# Side-chain swaps in a minibinder against acyl carrier protein

The target was acyl carrier protein from Streptococcaceae.

Target sequence: MYDTQKIEGIRQIFITNGINIEYGEEDKIIDLDSLNFLSIMIDLEDFLGVALDDNEALFSLDYDTVTFNKILNCIESYIK

Starting binder sequence: SERERARRLAAQLIRSVRAVIRLAERIGMPEDEAEALLEEIRRAADGLTPEAQPEYLRRMFRIYRRLRRHERRLRAQ

Backbone model:
Amino acid sequence: MYDTQKIEGIRQIFITNGINIEYGEEDKIIDLDSLNFLSIMIDLEDFLGVALDDNEALFSLDYDTVTFNKILNCIESYIK
Amino acid sequence: SERERARRLAAQLIRSVRAVIRLAERIGMPEDEAEALLEEIRRAADGLTPEAQPEYLRRMFRIYRRLRRHERRLRAQ
């Protein structure tokens, strides 16, 4: 059970970084690469007010299978 | 496969280095600082294995974050 306003803020961060997350497509594989990943991570830190560089799950993501929901699960403790 | 994983590792290495270099160029990093940055990246990548990739990417993130914060300060002037 996630805070809806936080989810929408995170969706906008992805959109601003060139990854469109349409409603109902949160489980579709997204076009994440190291460039937009690094940029998204910084925007997430600013939005959530936390440091994410020690988050093992985020830095172990398989870019061939990553989805919006998988990234949310990696930061679940900050968006409840 | 092992070969497929090695290819993905190499691709992610190249992309993360390019991301950092593009940002350093965008903020007009002085040549001596750029040379030190490239050396830091090279040392981080030396002997890199798939098992070490998360730590490498974390180190690249910390570099990128430092540069992005510098860029934001410049834009706020």

Binding was never measured, and every structure and outcome here is a computed prediction.

## Gln53Tyr

Against the target, the Gln53Tyr variant was predicted to perform far better than the starting design. On binder helix 3, Gln53 had made no consistent contact, whereas the tyrosine lay against target Tyr63. Helix 1 also gained a salt bridge from Arg15 to target Asp33 and a backbone hydrogen bond from Ser16 to target Ser34. The aromatic contact may have helped seat both helices. This variant became the baseline.

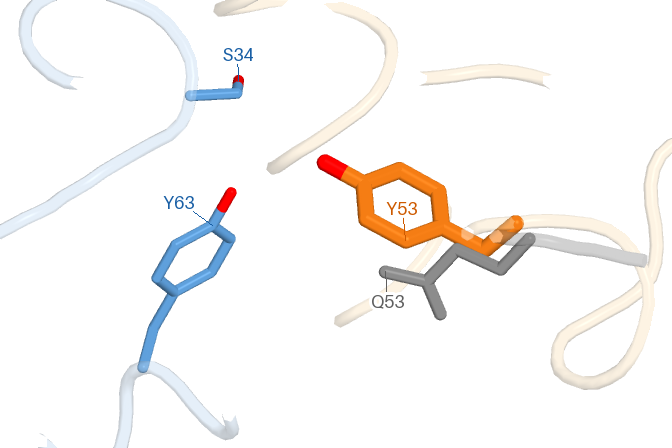
Gln53Tyr, with the old side chain in gray, the new one in orange, and target Ser34 and Tyr63 in blue. Throughout, dashed lines are the polar contacts of just the one model drawn; some don't hold up in repeat predictions, and the text doesn't count them.

## Gln12Asp and Glu31Pro

Predicted binding worsened with Gln12Asp and Glu31Pro. On binder helix 1, Gln12 had hydrogen-bonded to the side chain and backbone of target Ser34 and reached target Tyr63. The shorter aspartate merely rested against Ser34, and binder Tyr53 lost its packing with Tyr63. Binder position 31, in a loop, had no lasting target contact as either residue. Neither swap was kept.

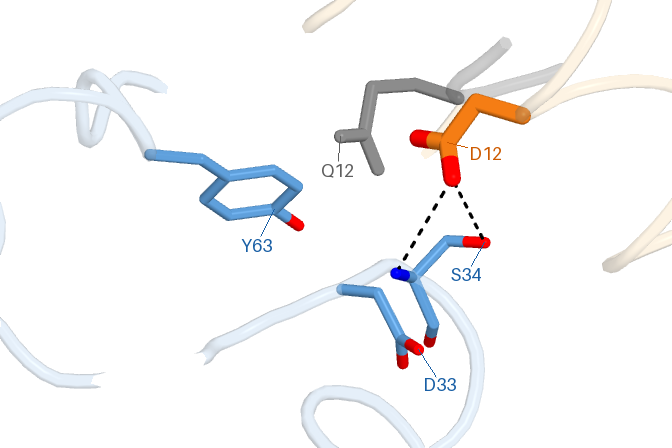
Gln12Asp with target Asp33, Ser34 and Tyr63.

## Gln12Asp alone

As a result of Gln12Asp alone, computed affinity decreased, so the proline was not needed for a loss. This time the aspartate kept the hydrogen bonds to target Ser34, but it brought a negative charge close to target Asp33. Neither it nor binder Tyr53 packed against target Tyr63. The lost packing, seen in both aspartate variants so far, was a plausible cost, perhaps compounded here by repulsion. The baseline stood.

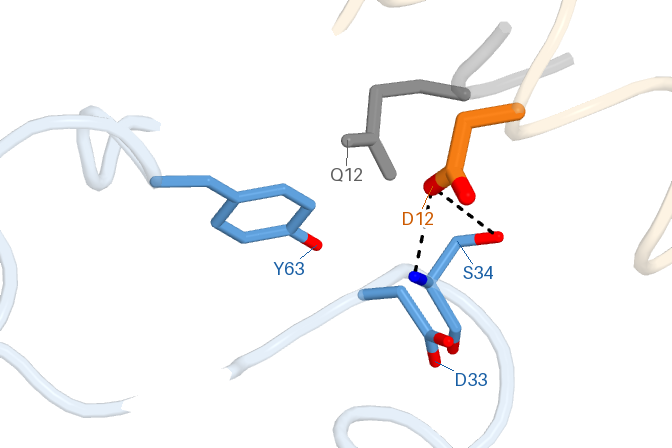
The single Gln12Asp swap with target Asp33, Ser34 and Tyr63.

## His70Leu

His70Leu probably made a worse binder than the baseline, according to the prediction. Neither histidine nor leucine at this helix 3 position engaged the target consistently. Binder Tyr53 lost its packing against target Tyr63, but the contacts did not explain how such a distant swap would cause that. His70 stayed.

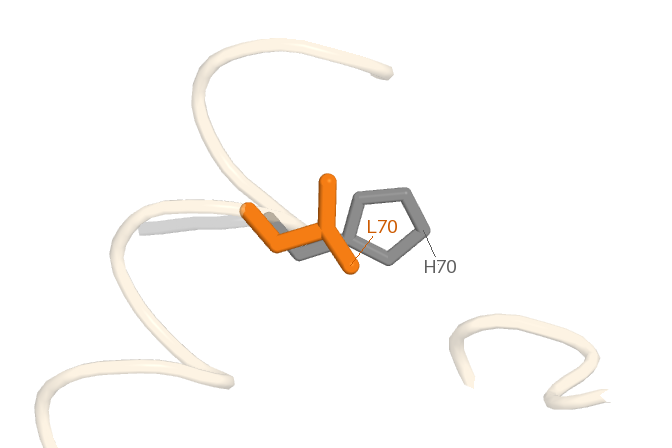
His70Leu, with no target residue near enough to draw.

## Arg18Met and Val20Tyr

Following Arg18Met and Val20Tyr, modelled binding was greatly reduced. On binder helix 1, Arg18 had leaned on target Leu35, which methionine did not, and position 20 had no stable contact before or after. The helix appeared to shift: Arg5 replaced Arg8 as the partner of target Asp64, and Gln12 lost backbone-mediated hydrogen bonds with target Ser34. Either swap could have been responsible, and both were dropped.

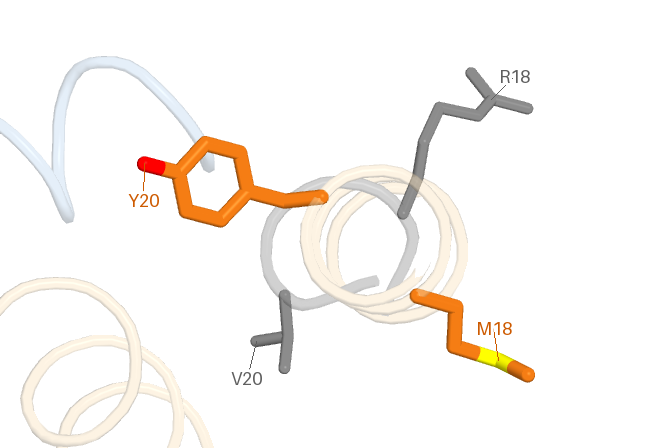
Arg18Met and Val20Tyr, with the old binder laid onto the new pose and no target residue near enough to draw.

## Arg15Tyr

The Arg15Tyr variant was predicted to perform on par with the baseline. This helix 1 swap traded a salt bridge to target Asp33 for ring packing across target Asp33, Ser34 and Leu35. Binder Gln12 and Ser16 lost backbone hydrogen bonds to Ser34, while binder Tyr53 gained a bond to that serine and stopped packing against target Tyr63. Gains and losses seemed to cancel, and Arg15 remained.

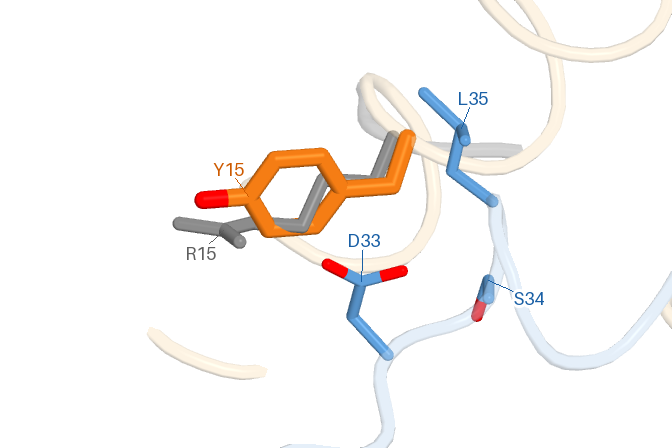
Arg15Tyr with target Asp33, Ser34 and Leu35.

## Arg62Met and Arg65Pro

With Arg62Met and Arg65Pro, predicted binding worsened sharply. On binder helix 3, Arg62 had formed salt bridges with target Asp53 and Asp54, and Arg65 with target Glu45 and Asp53. The variant could not be placed reliably on the target, so its contacts were unknown. Removing positive charges from this acidic patch and putting proline inside a helix were both plausible causes. Both arginines stayed.

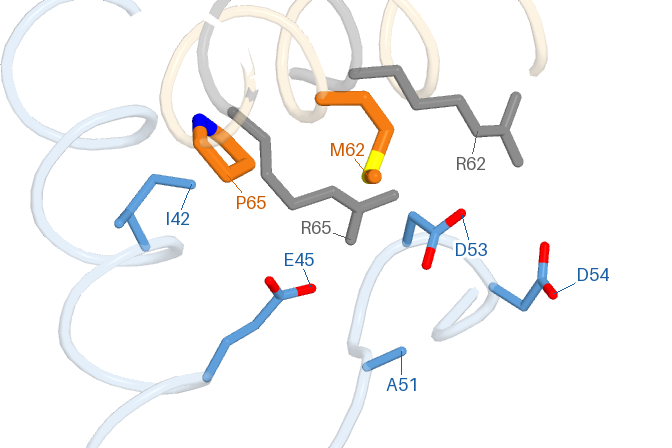
Arg62Met and Arg65Pro laid onto the earlier design's pose, with target Ile42, Glu45, Ala51, Asp53 and Asp54.

## Ser16Asp

Ser16Asp decreased the expected affinity. On binder helix 1, the serine's backbone hydrogen bond to target Ser34 gave way to one from the aspartate side chain. Nearby, binder Gln12 lost its own backbone bond to Ser34 and its contact with target Tyr63. A larger, charged residue apparently suited this spot less well, and the swap was not kept.

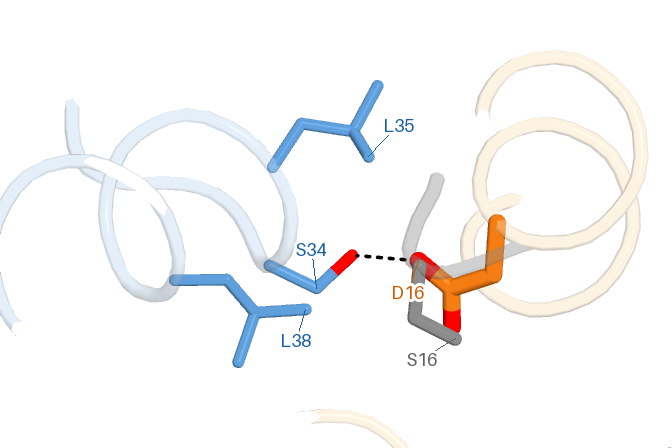
Ser16Asp with target Ser34, Leu35 and Leu38.

## Tyr53Asp

The prediction marked Tyr53Asp as probably a much worse binder. The helix 3 ring that had met target Tyr63 was gone, and the aspartate found no regular partner. Salt bridges from binder Arg15 to target Asp33 and from binder Arg68 to target Asp43 also disappeared. This supported a role for the ring, though adding negative charge against an acidic target may also have hurt. Tyr53 was retained.

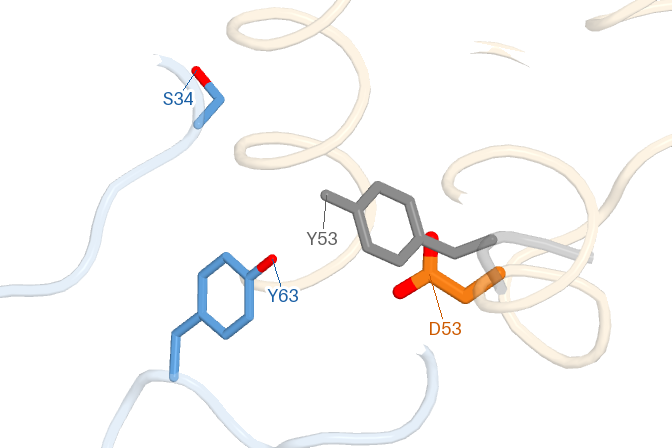
Tyr53Asp with target Ser34 and Tyr63.

## Tyr53Lys and Arg72His

After Tyr53Lys and Arg72His, both on helix 3, computed binding was much weaker. Lysine only grazed target Leu61 and did not replace the packing against target Tyr63, while histidine gave up the salt bridge to target Asp46. The result fitted a preference for an aromatic residue at binder position 53, but the two swaps could not be separated. The baseline was unchanged.

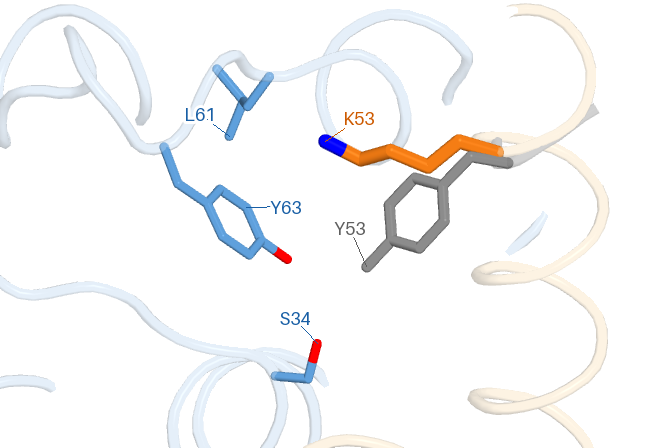
Tyr53Lys with target Ser34, Leu61 and Tyr63.

## Ser16Asp and Arg62Met

The variant with Ser16Asp and Arg62Met was predicted to perform worse than the baseline. Binder Asp16 again hydrogen-bonded to target Ser34 while binder Gln12 loosened its hold there. On helix 3, Met62 still touched target Asp53 but, being neutral, lost the salt bridges to it and to target Asp54. Ser16Asp had already been unfavorable alone, so the methionine's share was unclear. Neither was carried forward.

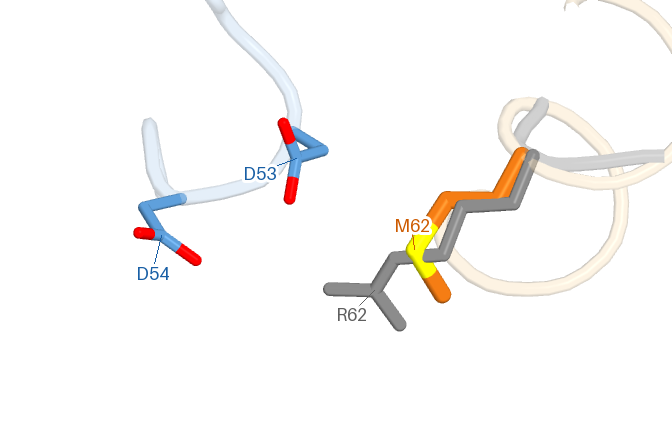
Arg62Met with target Asp53 and Asp54.

## Val20Tyr and Arg58Ile

Modelled binding with Val20Tyr and Arg58Ile worsened. On helix 3, isoleucine preserved the packing against target Asp53 and Phe59, but its hydrocarbon side chain could not make arginine's hydrogen bond to the Asp53 backbone. On helix 1, Tyr20 only brushed target Leu38, and Gln12 and Ser16 lost hydrogen bonds to target Ser34. Either site might have carried the cost, and both swaps were discarded.

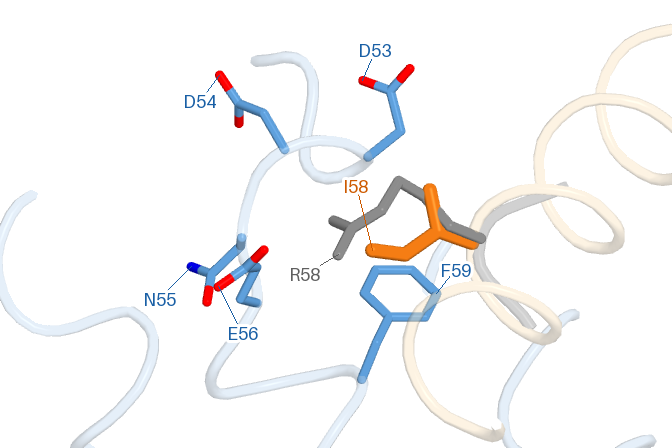
Arg58Ile with target Asp53, Asp54, Asn55, Glu56 and Phe59.

## Gln12Asp and Met60Leu

As a result of Gln12Asp and Met60Leu, predicted affinity increased. On helix 3, Met60 had hardly reached target Leu38, whereas the branched leucine packed against it. Binder Asp12 kept the hydrogen bonds to target Ser34 despite the nearby charge of target Asp33. Binder Ser16 traded its backbone bond to Ser34 for a side-chain one, and it also settled against target Leu35 and bonded to its backbone.

Gln12Asp alone had been unfavorable on the same baseline, so Leu60 made the difference, perhaps by seating the binder more snugly. Leu60 was never tried with Gln12, which left open whether the aspartate helped or was merely tolerated. Both swaps entered the new baseline.

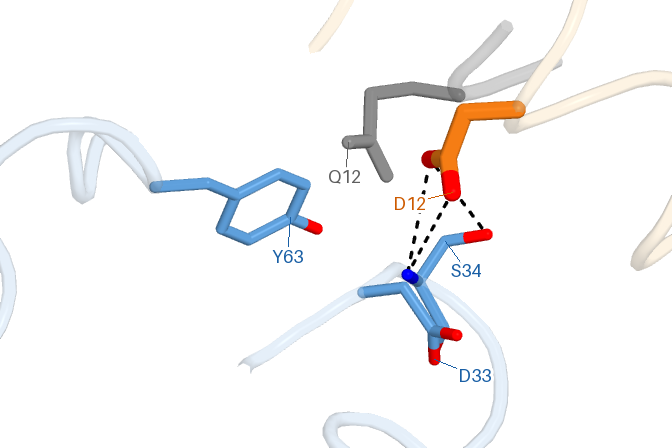
Gln12Asp in the variant with Met60Leu, with target Asp33, Ser34 and Tyr63.

## Ser16Trp and Tyr64Ile

Ser16Trp with Tyr64Ile probably gave a far worse binder, as modelled. Tryptophan spread over target Ser34, Leu35 and Leu38 but lost serine's bond to the Leu35 backbone, and binder Asp12 lost backbone-mediated bonds with Ser34. On helix 3, Tyr64 had covered target Leu35, Leu38, Ser39 and Ile42, of which isoleucine reached only Ile42. Too much bulk at one site and too little at the other may both have mattered. Neither swap was kept.

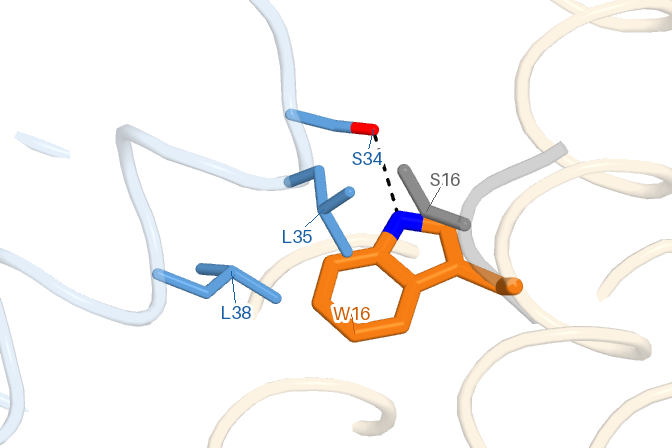
Ser16Trp with target Ser34, Leu35 and Leu38.

## Ser16Ala and Val17Met

Following Ser16Ala and Val17Met on helix 1, predicted binding was reduced. Alanine fitted against target Ser34 and Leu35 but had no hydroxyl to hydrogen-bond with them. Binder position 17 made no persistent target contact as either residue. The missing hydroxyl was the more direct explanation, though an effect of methionine on the binder's own packing could not be excluded. The baseline stood.

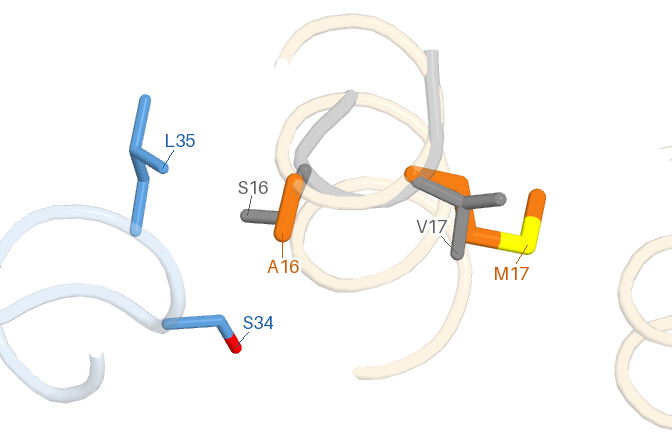
Ser16Ala and Val17Met with target Ser34 and Leu35.

## Ser16Tyr and Phe61Thr

The Ser16Tyr and Phe61Thr variant was predicted to perform far worse than the baseline. On helix 3, Phe61 had sat at the center of the interface, touching target Leu38, Met41, Ile42, Glu45, Asp53 and Phe59. No trustworthy bound arrangement emerged for the variant. A small, polar threonine was unlikely to fill the ring's place, and tyrosine may have crowded target Ser34 and Leu35, where the serine had bonded. Both swaps were dropped.

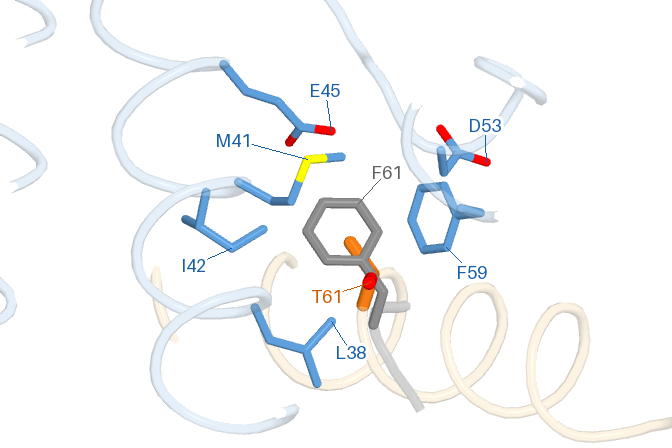
Phe61Thr with target Leu38, Met41, Ile42, Glu45, Asp53 and Phe59.

## Leu57Tyr

Computed binding with Leu57Tyr worsened greatly. On helix 3, tyrosine kept leucine's contacts with target Ser34, Phe37, Leu38 and Phe59, and even added a hydrogen bond to the Ser34 backbone. However, binder Ser16 lost its hold on target Leu35, and binder Tyr53 lost a hydrogen bond to target Tyr63. The larger ring may have pushed these neighbors off their partners, costing more than the new bond returned. Leu57 stayed.

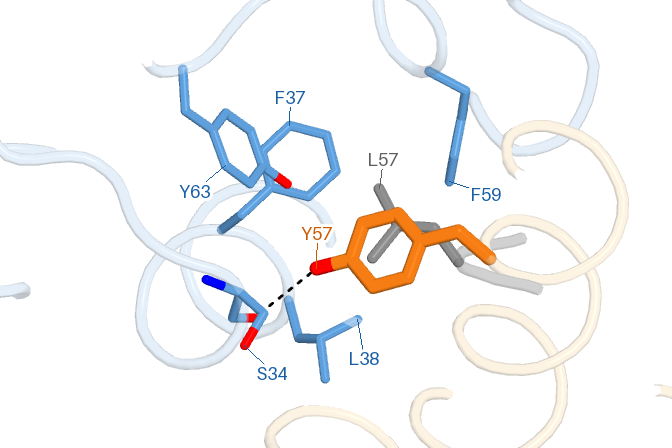
Leu57Tyr with target Ser34, Phe37, Leu38, Phe59 and Tyr63.

## Asp12Asn and Arg72Gln

Asp12Asn and Arg72Gln together decreased the expected affinity. On helix 1, asparagine removed the like charge beside target Asp33, but it lost the hydrogen bonds to target Ser34 and only skimmed the surface. On helix 3, glutamine lost the salt bridge to target Asp46. Any relief of repulsion apparently fell short of these losses, whose shares were not separable. Neither swap was adopted.

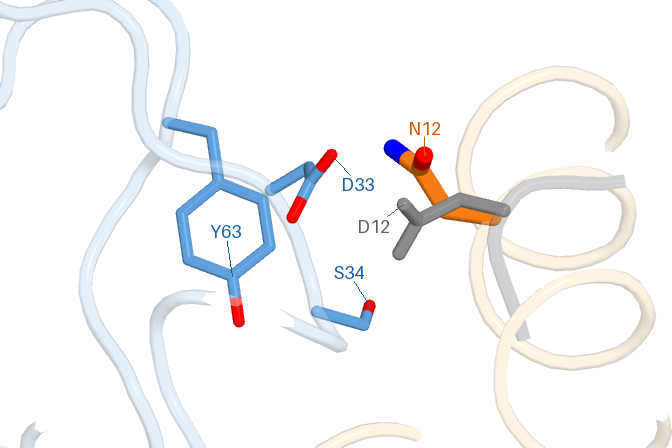
Asp12Asn with target Asp33, Ser34 and Tyr63.

## The design with Gln12Asp, Gln53Tyr and Met60Leu

The best design carried Gln12Asp, Gln53Tyr and Met60Leu. It was predicted to bind far better than the starting design, with a confidently modelled interface.

Final binder sequence: SERERARRLAADLIRSVRAVIRLAERIGMPEDEAEALLEEIRRAADGLTPEAYPEYLRRLFRIYRRLRRHERRLRAQ

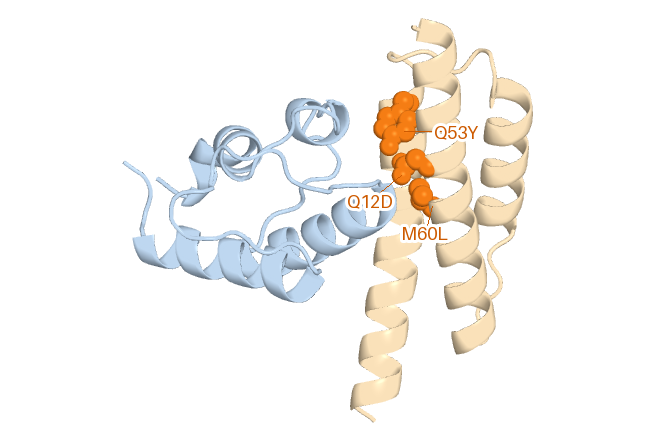
The whole final complex, with the target in pale blue, the binder in pale orange and the side chains that differ from the start as orange spheres.

## What the predictions favored

The predictions favored a hydrophobic face on binder helix 3, with Leu57, Leu60, Phe61 and Tyr64 covering the target surface around Leu38, Ile42 and Phe59, and a tyrosine at position 53 to meet target Tyr63. Leucine was preferred to tyrosine at 57 and, alongside Asp12, to methionine at 60.

Around that face, they favored arginines against the target's acids, although those on helix 3 were changed only in paired swaps. Binder Arg58, Arg62 and Arg65 gathered around target Asp53, while binder Arg68, Arg69 and Arg72 served the patch of target Asp43, Glu45 and Asp46. On helix 1, Arg5 and Arg8 reached target Asp64. That helix also did best with a residue at 12 that hydrogen-bonded to target Ser34 and a small hydroxyl side chain at 16 beside target Ser34 and Leu35, while position 15 tolerated tyrosine.

In the binder, the predictions argued against aspartate at 16 or 53, aspartate at 12 without Leu60, extra bulk at 57 and leucine at 70. Paired swaps also cautioned against lysine at 53, large rings at 16 or 20, smaller residues at 61 or 64, proline within helix 3, and loss of that helix's interface arginines.